The target is the bacterial toxin HicA: MGKKEKILEQARRNPQGLSFDDFESLLLLCRWELKRQRGSHRFWYSPNKYRISIQPMKDGKAKAYQVKQFLETYDRENG

The starting binder is an antibody Fv: VH: EVQLVESGGGLVKPGGSLKLSCTASGFTFSSYDMSWVRQTPEKRLEWVAFIDDEDGETYYPDTVKGRFTISRDNAENTLYLQMSSLKSEDTAIYYCARTKSIAQDYWGLGTTLTVSS VL: DIQMTQSPSSLSASLGGRVTITCKASQDIRFFLAWYQHKPGKGPRLLIHYASRLRPGIPSRFSGSGSGRDYSFSISNLEPEDVATYYCLQFRDGTSFGAGTKLELK

A model of the two together, with the target as the first chain:
């Protein structure tokens, strides 16, 4: 199982537990593109140009709803 | 092929003004963030201006803020840098650069500004 | 305000050899680092994006690696066209360039 598939499985199973660094690694592995940063927000674009805005929680975790937004967009683009 | 061609460099007195232009071709200009980056005589690279593609927001480092203005004309595929209150420290080669994922992925050949008495 | 410390400032190496250039960031920049090649009379050329991703059309003898604050750029099988100045750029928070490394061949 490759690194992308491992992190993707973690994101589906437990989005609350995914670290922000692992979330950004997943975006990069899925060929999403970081467009810009404004404050704590980082704007990523899917291959089909859907934008998500993400930011870390204080504990370094990803926000679960942002991981879910990613998963929904990813499944739609790859389904 | 992506091409960026700068023009408008020259010799200017301290306190003077100059406007640089950059003509873009080979890509959809309106879909990219754009930057000006300069190379000093000491060969250091310094970002000096940024303009986004969506709502035209501009950003500048403190060293040029209030003196430099980046603008774009998407209909003419042209990027501009209006410079005023020029100082000797502004002497540099100025590059127009296309920005992708915050980093500059294509650069022009540069145009030279010399600020000298 | 992330400072990049690039070393060495210059180096000399033989054709067919290997060189390594380093950049150290003042804080964690993760994989948000790029490497550029700059030749006189031309604009800089992006070689490597996201620390290790080789741009299309760039020969595989160029490579990048690193994490956290410490990043490396290597050229193997040196060729005459590799004579240039090389720069790193962090883009984790704003942008800032390293001071550059001038590569010469013996």
């Amino acid at each position: 199982m490759g690194k992308k598939e491992k992190i993707l499985e973690q994101a589906r199973r437990n989005p609350q537990g995914l670290s922000f660094d692992d979330f950004e690694s997943l975006l990069l592995l899925c060929r999403w593109e970081l467009k810009r940063q404004r404050g704590s927000h980082r704007f990523w674009y899917s291959p089909n140009k859907y934008r998500i805005s993400i930011q870390p929680m204080k504990d370094g975790k990803a926000k679960a709803y942002q991981v879910k937004q990613f998963l929904e967009t990813y499944d739609r683009e790859n389904g | 092929e992506v091409q960026l061609v700068e023009s408008g460099g020259g010799l200017v007195k301290p306190g003077g003004s100059l406007k640089l232009s950059c003509t873009a071709s080979g890509f959809t200009f309106s879909s990219y963030d754009m930057s000006w980056v300069r190379q000093t005589p000491e060969k250091r690279l310094e970002w000096v201006a940024f303009i986004d593609d969506e709502d035209g927001e501009t950003y500048y480092p403190d060293t040029v803020k209030g003196r430099f203005t980046i603008s774009r004309d998407n209909a003419e595929n042209t990027l501009y840098l209006q410079m005023s209150s020029l100082k000797s420290e502004d002497t540099a080669i100025y590059y127009c650069a296309r920005t992708k994922s915050i980093a500059q992925d294509y650069w022009g050949l540069g145009t030279t500004l010399t600020v000298s008495s | 305000d992330i400072q990049m410390t690039q070393s060495p400032s210059s180096l000399s190496a033989s054709l067919g050899g290997r060189v390594t250039i380093t950049c150290k960031a003042s804080q964690d920049i993760r994989f948000f680092l790029a490497w550029y090649q700059h030749k006189p009379g031309k604009g800089p050329r992006l070689l490597i994006h996201y620390a290790s991703r080789l741009r299309p059309g760039i020969p595989s003898r160029f490579s990048g690696s690193g994490s956290g604050r410490d990043y490396s750029f290597s050229i193997s099988n040196l060729e005459p066209e590799d004579v240039a100045t090389y720069y790193c750029l962090q883009f984790r928070d704003g942008t800032s360039f390293g001071a550059g490394t001038k590569l010469e061949l013996k």

The site on HicA combines a helix, carrying Asp21, Glu24, Ser25 and Leu28, with strands that present Glu33, the nonpolar Leu34 and Trp44, and the basic Lys35, Arg36, Arg38 and Arg42. Binder residues take the prefix H: (heavy chain) or L: (light chain), and unprefixed residues belong to the target. Numbering is sequential along each chain.

Each design is compared with the baseline, the best design so far. All structures and outcomes are computed predictions, and none has been confirmed by experiment.

## Design 1

Problem: H:Asp33 forms salt bridges with Lys35 and Arg36, while L:Arg30 pairs with Asp21 near Arg42. Would dropping H:p.Asp33Phe + L:p.Arg30Tyr from the panel mean missing a better predicted binder?

Solution: No, drop it; predicted binding declines sharply. The complex cannot be modelled reliably. Lost charge pairing or added aromatic bulk may be responsible, but neither substitution is tested alone.

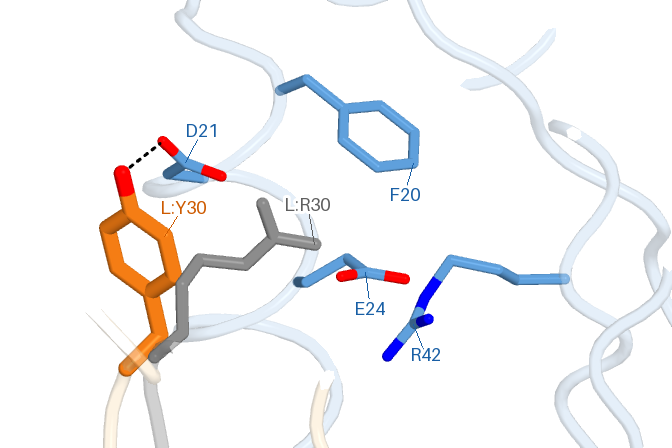
L:p.Arg30Tyr, with the old side chain gray, the new one orange, and target residues Phe20, Asp21, Glu24 and Arg42 blue. These views use one predicted model apiece and draw its polar contacts as dashes; the description keeps to bonds found in a majority of the models.

## Design 2

Problem: L:Phe32 rests against Glu24, Leu34, Arg42 and Trp44. Is L:p.Phe32Ile predicted to bind more strongly than the baseline?

Solution: No, it is predicted to be far weaker. No dependable binding arrangement emerges. Isoleucine is also nonpolar, so the ring's size and flat shape probably matter.

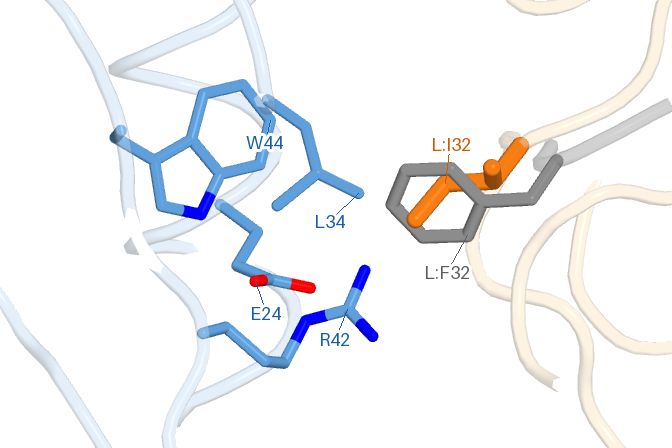
L:p.Phe32Ile beside Glu24, Leu34, Arg42 and Trp44.

## Design 3

Problem: H:Asp33 pairs with Lys35 and Arg36, and H:Ile102 lies along Leu34, Lys35 and Arg36. Classify the predicted effect of H:p.Asp33Ile + H:p.Ile102Arg as affinity-enhancing, affinity-reducing or neutral.

Solution: Affinity-enhancing in the prediction, so both substitutions enter the baseline. H:Ile33 packs against Lys35, and H:Arg102 keeps the old packing despite the nearby positive Arg42. H:Glu54 gains a salt bridge to Lys35, and new hydrogen bonds link H:Ser101 to Glu33 and L:Asp93 to Gln37, while those to the Leu34 backbone disappear. This rearrangement may explain the gain, which cannot be credited to either substitution alone.

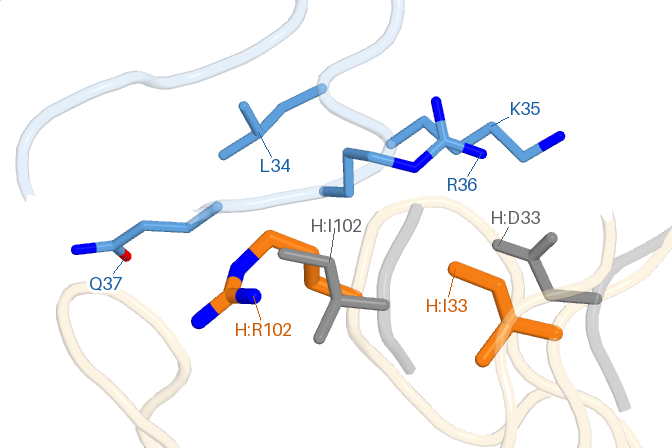
H:p.Asp33Ile + H:p.Ile102Arg with Leu34, Lys35, Arg36 and Gln37.

## Design 4

Problem: H:Ala103 makes no lasting contact with HicA. Is it true that H:p.Ala103Thr would leave predicted binding unaffected?

Solution: Yes, the prediction is essentially unchanged, and the baseline stays. H:Arg102 loses its packing against Lys35, but threonine does not engage the target either, which likely explains the tolerance.

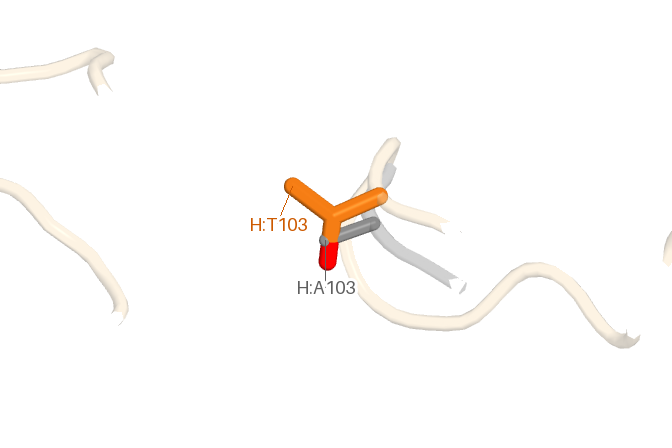
H:p.Ala103Thr, with no target residue near enough to draw.

## Design 5

Problem: L:Phe31 covers Ser25 and Leu28 on the helix. Would discarding L:p.Phe31Ile mean missing a better predicted binder?

Solution: No, it is predicted to bind about the same and is not kept. Isoleucine touches Leu28 but not Ser25. Elsewhere, H:Glu57 loses its salt bridge to Arg38, and L:Arg53 leaves Leu28. Nonpolar contact with Leu28 may be enough at this position.

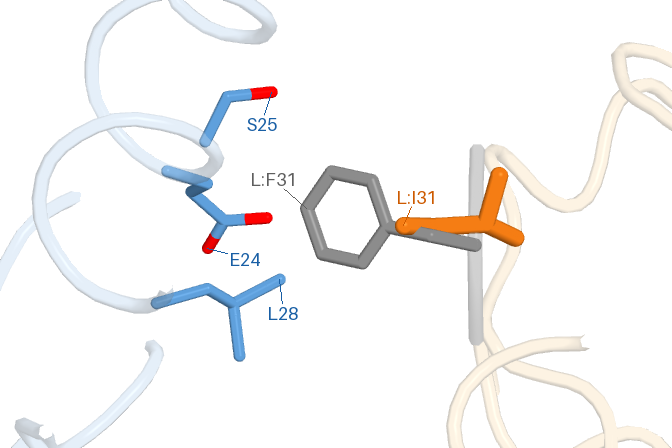
L:p.Phe31Ile beside Glu24, Ser25 and Leu28.

## Design 6

Problem: H:Asp52 forms salt bridges with Arg36 and Arg38. Is H:p.Asp52Tyr a stronger predicted binder than the baseline?

Solution: No, it is modelled as weaker. Tyrosine only packs against Arg36. H:Asp55 and H:Glu57 now pair with Arg36, but H:Asp53 and H:Arg102 lose their contacts with it, and H:Tyr59 loses its hydrogen bond to Arg38. A compact acid seems to suit these arginines better than a neutral ring.

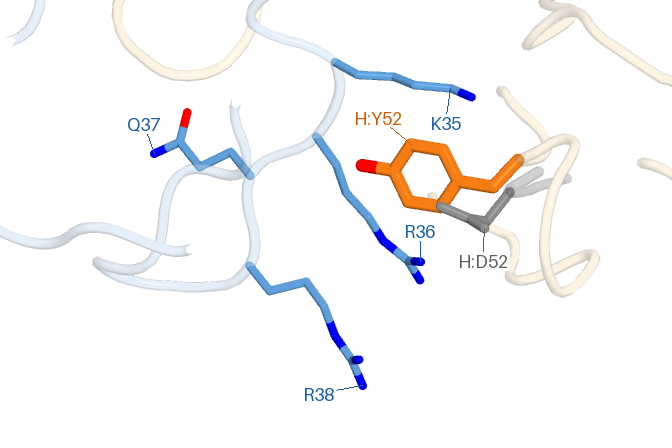
H:p.Asp52Tyr with Lys35, Arg36, Gln37 and Arg38.

## Design 7

Problem: L:Tyr50 leans on Leu28. Is L:p.Tyr50Asn expected to be affinity-enhancing, affinity-reducing or neutral?

Solution: Affinity-reducing, by prediction. Asparagine only grazes Leu28, and L:Phe31 and L:Arg53 lose their packing there, although L:Phe32 gains some. A short polar side chain probably covers this leucine poorly.

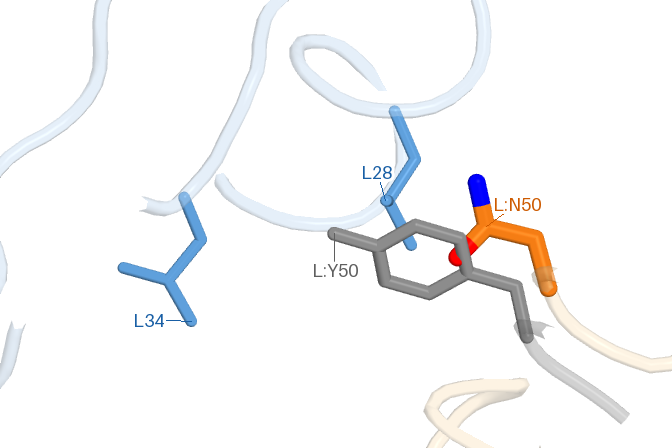
L:p.Tyr50Asn beside Leu28 and Leu34.

## Design 8

Problem: H:Ser101 hydrogen-bonds to Glu33, and L:Phe32 sits against Leu34 and Trp44. Would H:p.Ser101Arg + L:p.Phe32Ile leave predicted binding unaffected?

Solution: No, predicted binding drops steeply. The modelled placement is too uncertain to give contacts. L:p.Phe32Ile is damaging alone in Design 2 and could account for this result, so the effect of H:p.Ser101Arg remains unknown.

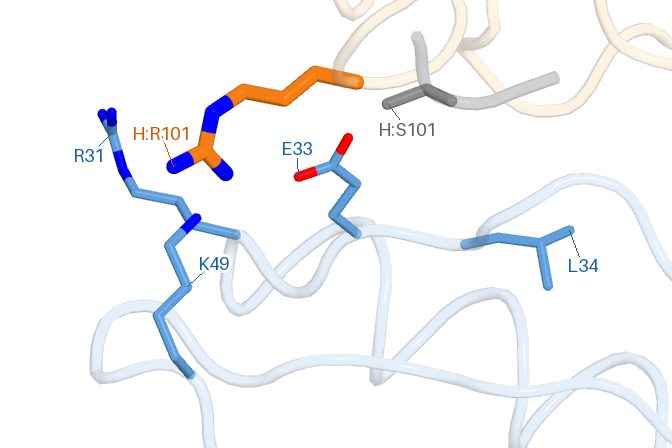
H:p.Ser101Arg with Arg31, Glu33, Leu34 and Lys49.

## Design 9

Problem: H:Asp55 forms a salt bridge with Arg38. Would leaving out H:p.Asp55Ser mean missing a better predicted binder?

Solution: No, leave it out; predicted binding declines. Serine still reaches Arg38 with a hydrogen bond, but a neutral hydroxyl is probably a poor replacement for the negative charge. H:Arg102 also loses its packing against Arg36, as does L:Phe31 against Leu28.

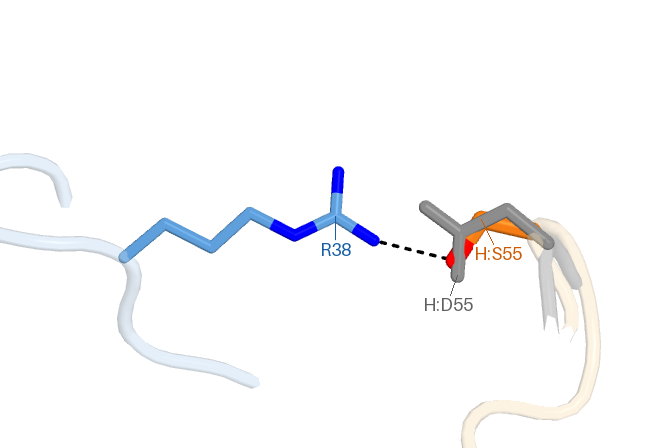
H:p.Asp55Ser beside Arg38.

## Design 10

Problem: L:Arg53 touches Leu28 and lies near the target's Arg31. Is L:p.Arg53Asn predicted to bind more strongly than the baseline?

Solution: Yes, it is predicted to be stronger and becomes the baseline. Asparagine has no persistent target contact, and the salt bridge from H:Glu57 to Arg38 is lost. Relief of repulsion between L:Arg53 and Arg31 plausibly outweighs these losses.

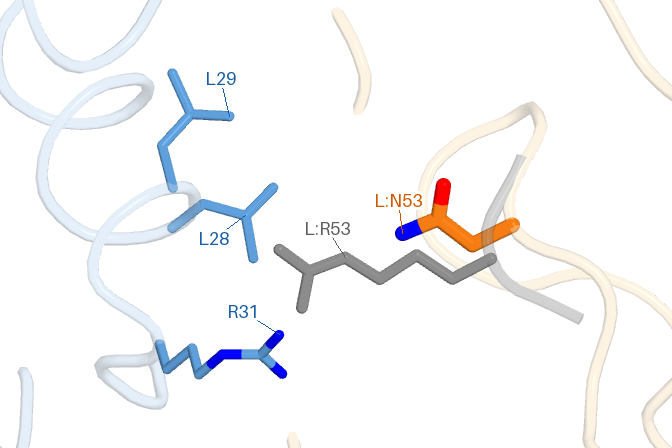
L:p.Arg53Asn with Leu28, Leu29 and Arg31.

## Design 11

Problem: H:Ile33 packs against Lys35, and L:Asp93 hydrogen-bonds to Gln37. Classify the predicted effect of H:p.Ile33Ser + L:p.Asp93Thr as affinity-enhancing, affinity-reducing or neutral.

Solution: Strongly affinity-reducing in the prediction. There is no trustworthy complex to inspect. Serine offers less nonpolar surface to Lys35, and threonine may not preserve the bond to Gln37, but their effects cannot be separated.

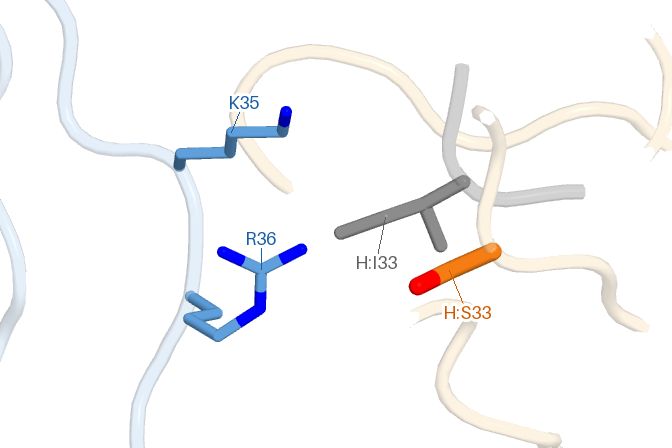
H:p.Ile33Ser beside Lys35 and Arg36.

## Design 12

Problem: L:Phe31 contacts Ser25 and Leu28, and L:Tyr50 also meets Leu28. Is it true that L:p.Phe31Tyr + L:p.Tyr50Phe would leave predicted binding unaffected?

Solution: No, predicted binding falls greatly. One ring gains a hydroxyl and the other loses one, yet both still touch Leu28, and L:Tyr31 hydrogen-bonds to Ser25. These contacts do not explain the loss or show which substitution causes it.

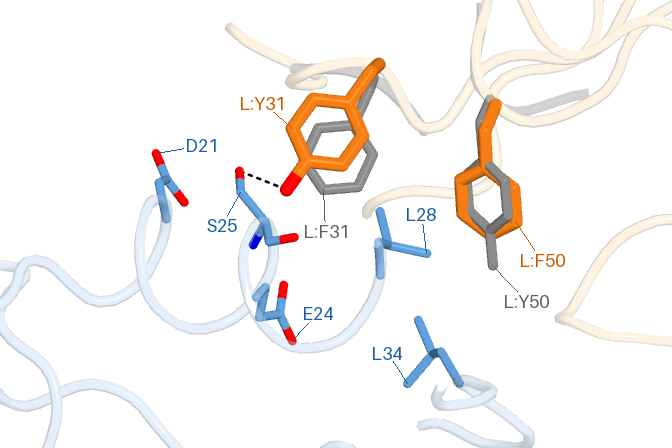
L:p.Phe31Tyr + L:p.Tyr50Phe with Asp21, Glu24, Ser25, Leu28 and Leu34.

## Design 13

Problem: H:Lys100 forms a salt bridge with Glu33. Would dropping H:p.Lys100His mean missing a better predicted binder?

Solution: No, drop it; computed binding declines. Histidine makes a hydrogen bond to Glu33 in place of the salt bridge. Being shorter and mostly uncharged, it likely complements the glutamate less well.

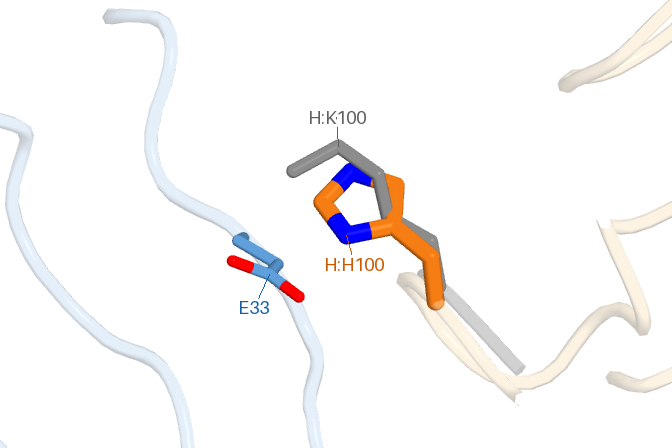
H:p.Lys100His beside Glu33.

## Design 14

Problem: L:Tyr50 rests on Leu28, while L:Gly94 just brushes Gln37. Is L:p.Tyr50Leu + L:p.Gly94Ile a stronger predicted binder than the baseline?

Solution: No, it is modelled as much weaker. L:Leu50 still meets Leu28, but L:Ile94 finds no stable partner. H:Arg102 loses its contacts with Arg36 and Gln37, and L:Phe31 leaves Ser25. Removing the tyrosine, restricting the loop by replacing glycine, or both may be responsible.

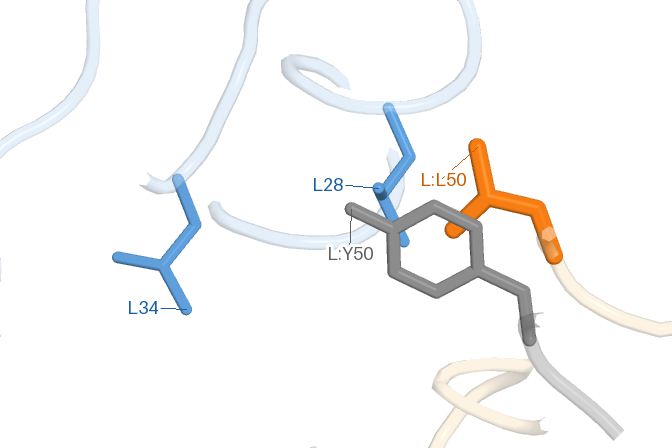
L:p.Tyr50Leu with Leu28 and Leu34.

## Design 15

Problem: L:Phe32 packs against Leu34 and Trp44. Is L:p.Phe32Arg expected to be affinity-enhancing, affinity-reducing or neutral?

Solution: Severely affinity-reducing, by prediction. The antibody cannot be placed on HicA with confidence. A flexible, charged side chain probably fits this nonpolar patch badly, and together with the isoleucine result this suggests a need for the ring.

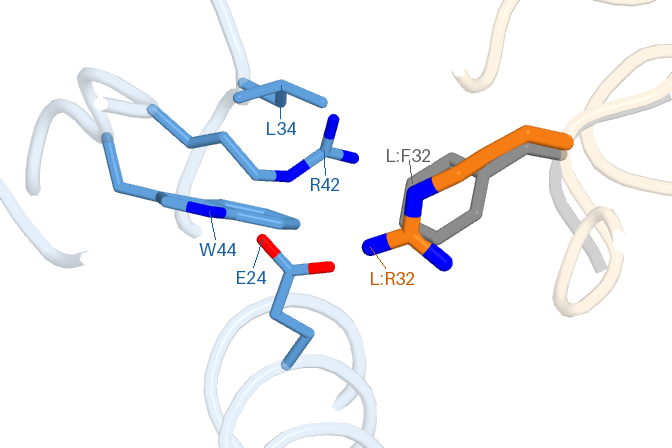
L:p.Phe32Arg laid onto the baseline's pose, with Glu24, Leu34, Arg42 and Trp44.

## Design 16

Problem: L:Ala51 has no consistent contact with HicA. Is it true that L:p.Ala51Leu would leave predicted binding unaffected?

Solution: No, predicted binding rises, and this design becomes the baseline. Leucine has no consistent target contact either, so direct packing does not explain the gain. L:Asp28 no longer lies near the like-charged Asp21, and H:Arg102 loses its packing against Arg36, so an indirect shift is possible.

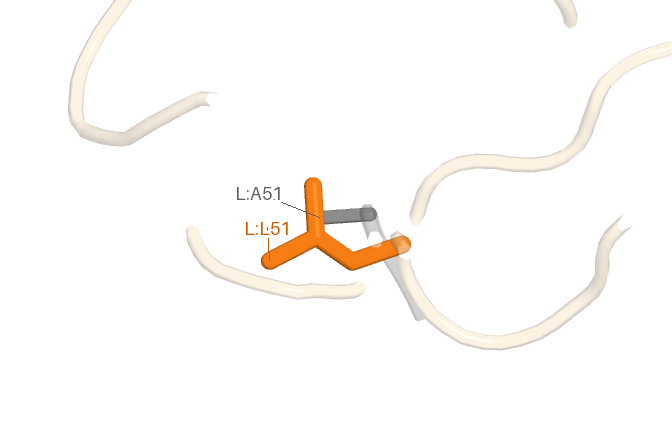
L:p.Ala51Leu, with no target residue near enough to draw.

## The best design

Design 16 is the best overall and is predicted to bind far better than the start, with a confidently modelled interface. It carries H:p.Asp33Ile + H:p.Ile102Arg + L:p.Ala51Leu + L:p.Arg53Asn.

Its sequence is: VH: EVQLVESGGGLVKPGGSLKLSCTASGFTFSSYIMSWVRQTPEKRLEWVAFIDDEDGETYYPDTVKGRFTISRDNAENTLYLQMSSLKSEDTAIYYCARTKSRAQDYWGLGTTLTVSS VL: DIQMTQSPSSLSASLGGRVTITCKASQDIRFFLAWYQHKPGKGPRLLIHYLSNLRPGIPSRFSGSGSGRDYSFSISNLEPEDVATYYCLQFRDGTSFGAGTKLELK

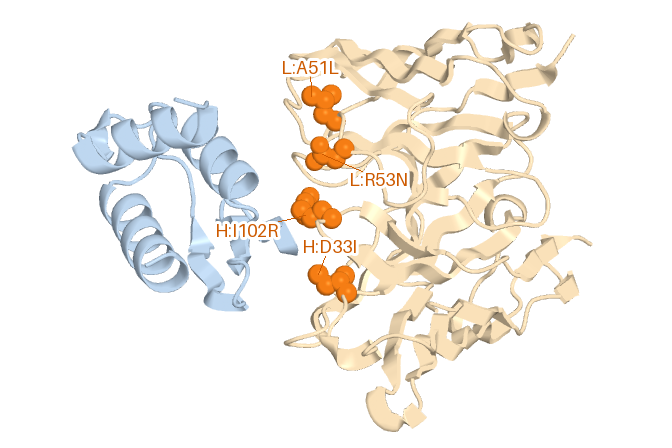
The whole final complex, with HicA pale blue, the binder pale orange, and side chains that differ from the start as orange spheres.

## What HicA wants from a binder

Along the strands, the predictions favor complementary charge. H:Asp52, H:Asp53, H:Glu54 and H:Asp55 form an acidic loop facing Lys35, Arg36 and Arg38, while H:Lys100 pairs with Glu33. Neutral replacements for H:Asp52, H:Asp55 and H:Lys100 fare worse even though they still touch the target. H:Ile33 and H:Arg102, favored as a pair, supply packing against Lys35.

At the nonpolar surface, the predictions favor the ring of L:Phe32 against Leu34 and Trp44, and L:Tyr50 against Leu28. Its neighbor on Leu28, L:Phe31, tolerates nonpolar isoleucine. At the rim, neutral L:Asn53 and the larger L:Leu51 are favored without lasting target contacts of their own.

The predictions argue against neutralizing the charge pairs at H:Asp52, H:Asp55 or H:Lys100, replacing L:Phe32 or L:Tyr50, and restoring a positive side chain at L:Asn53, beside the target's Arg31.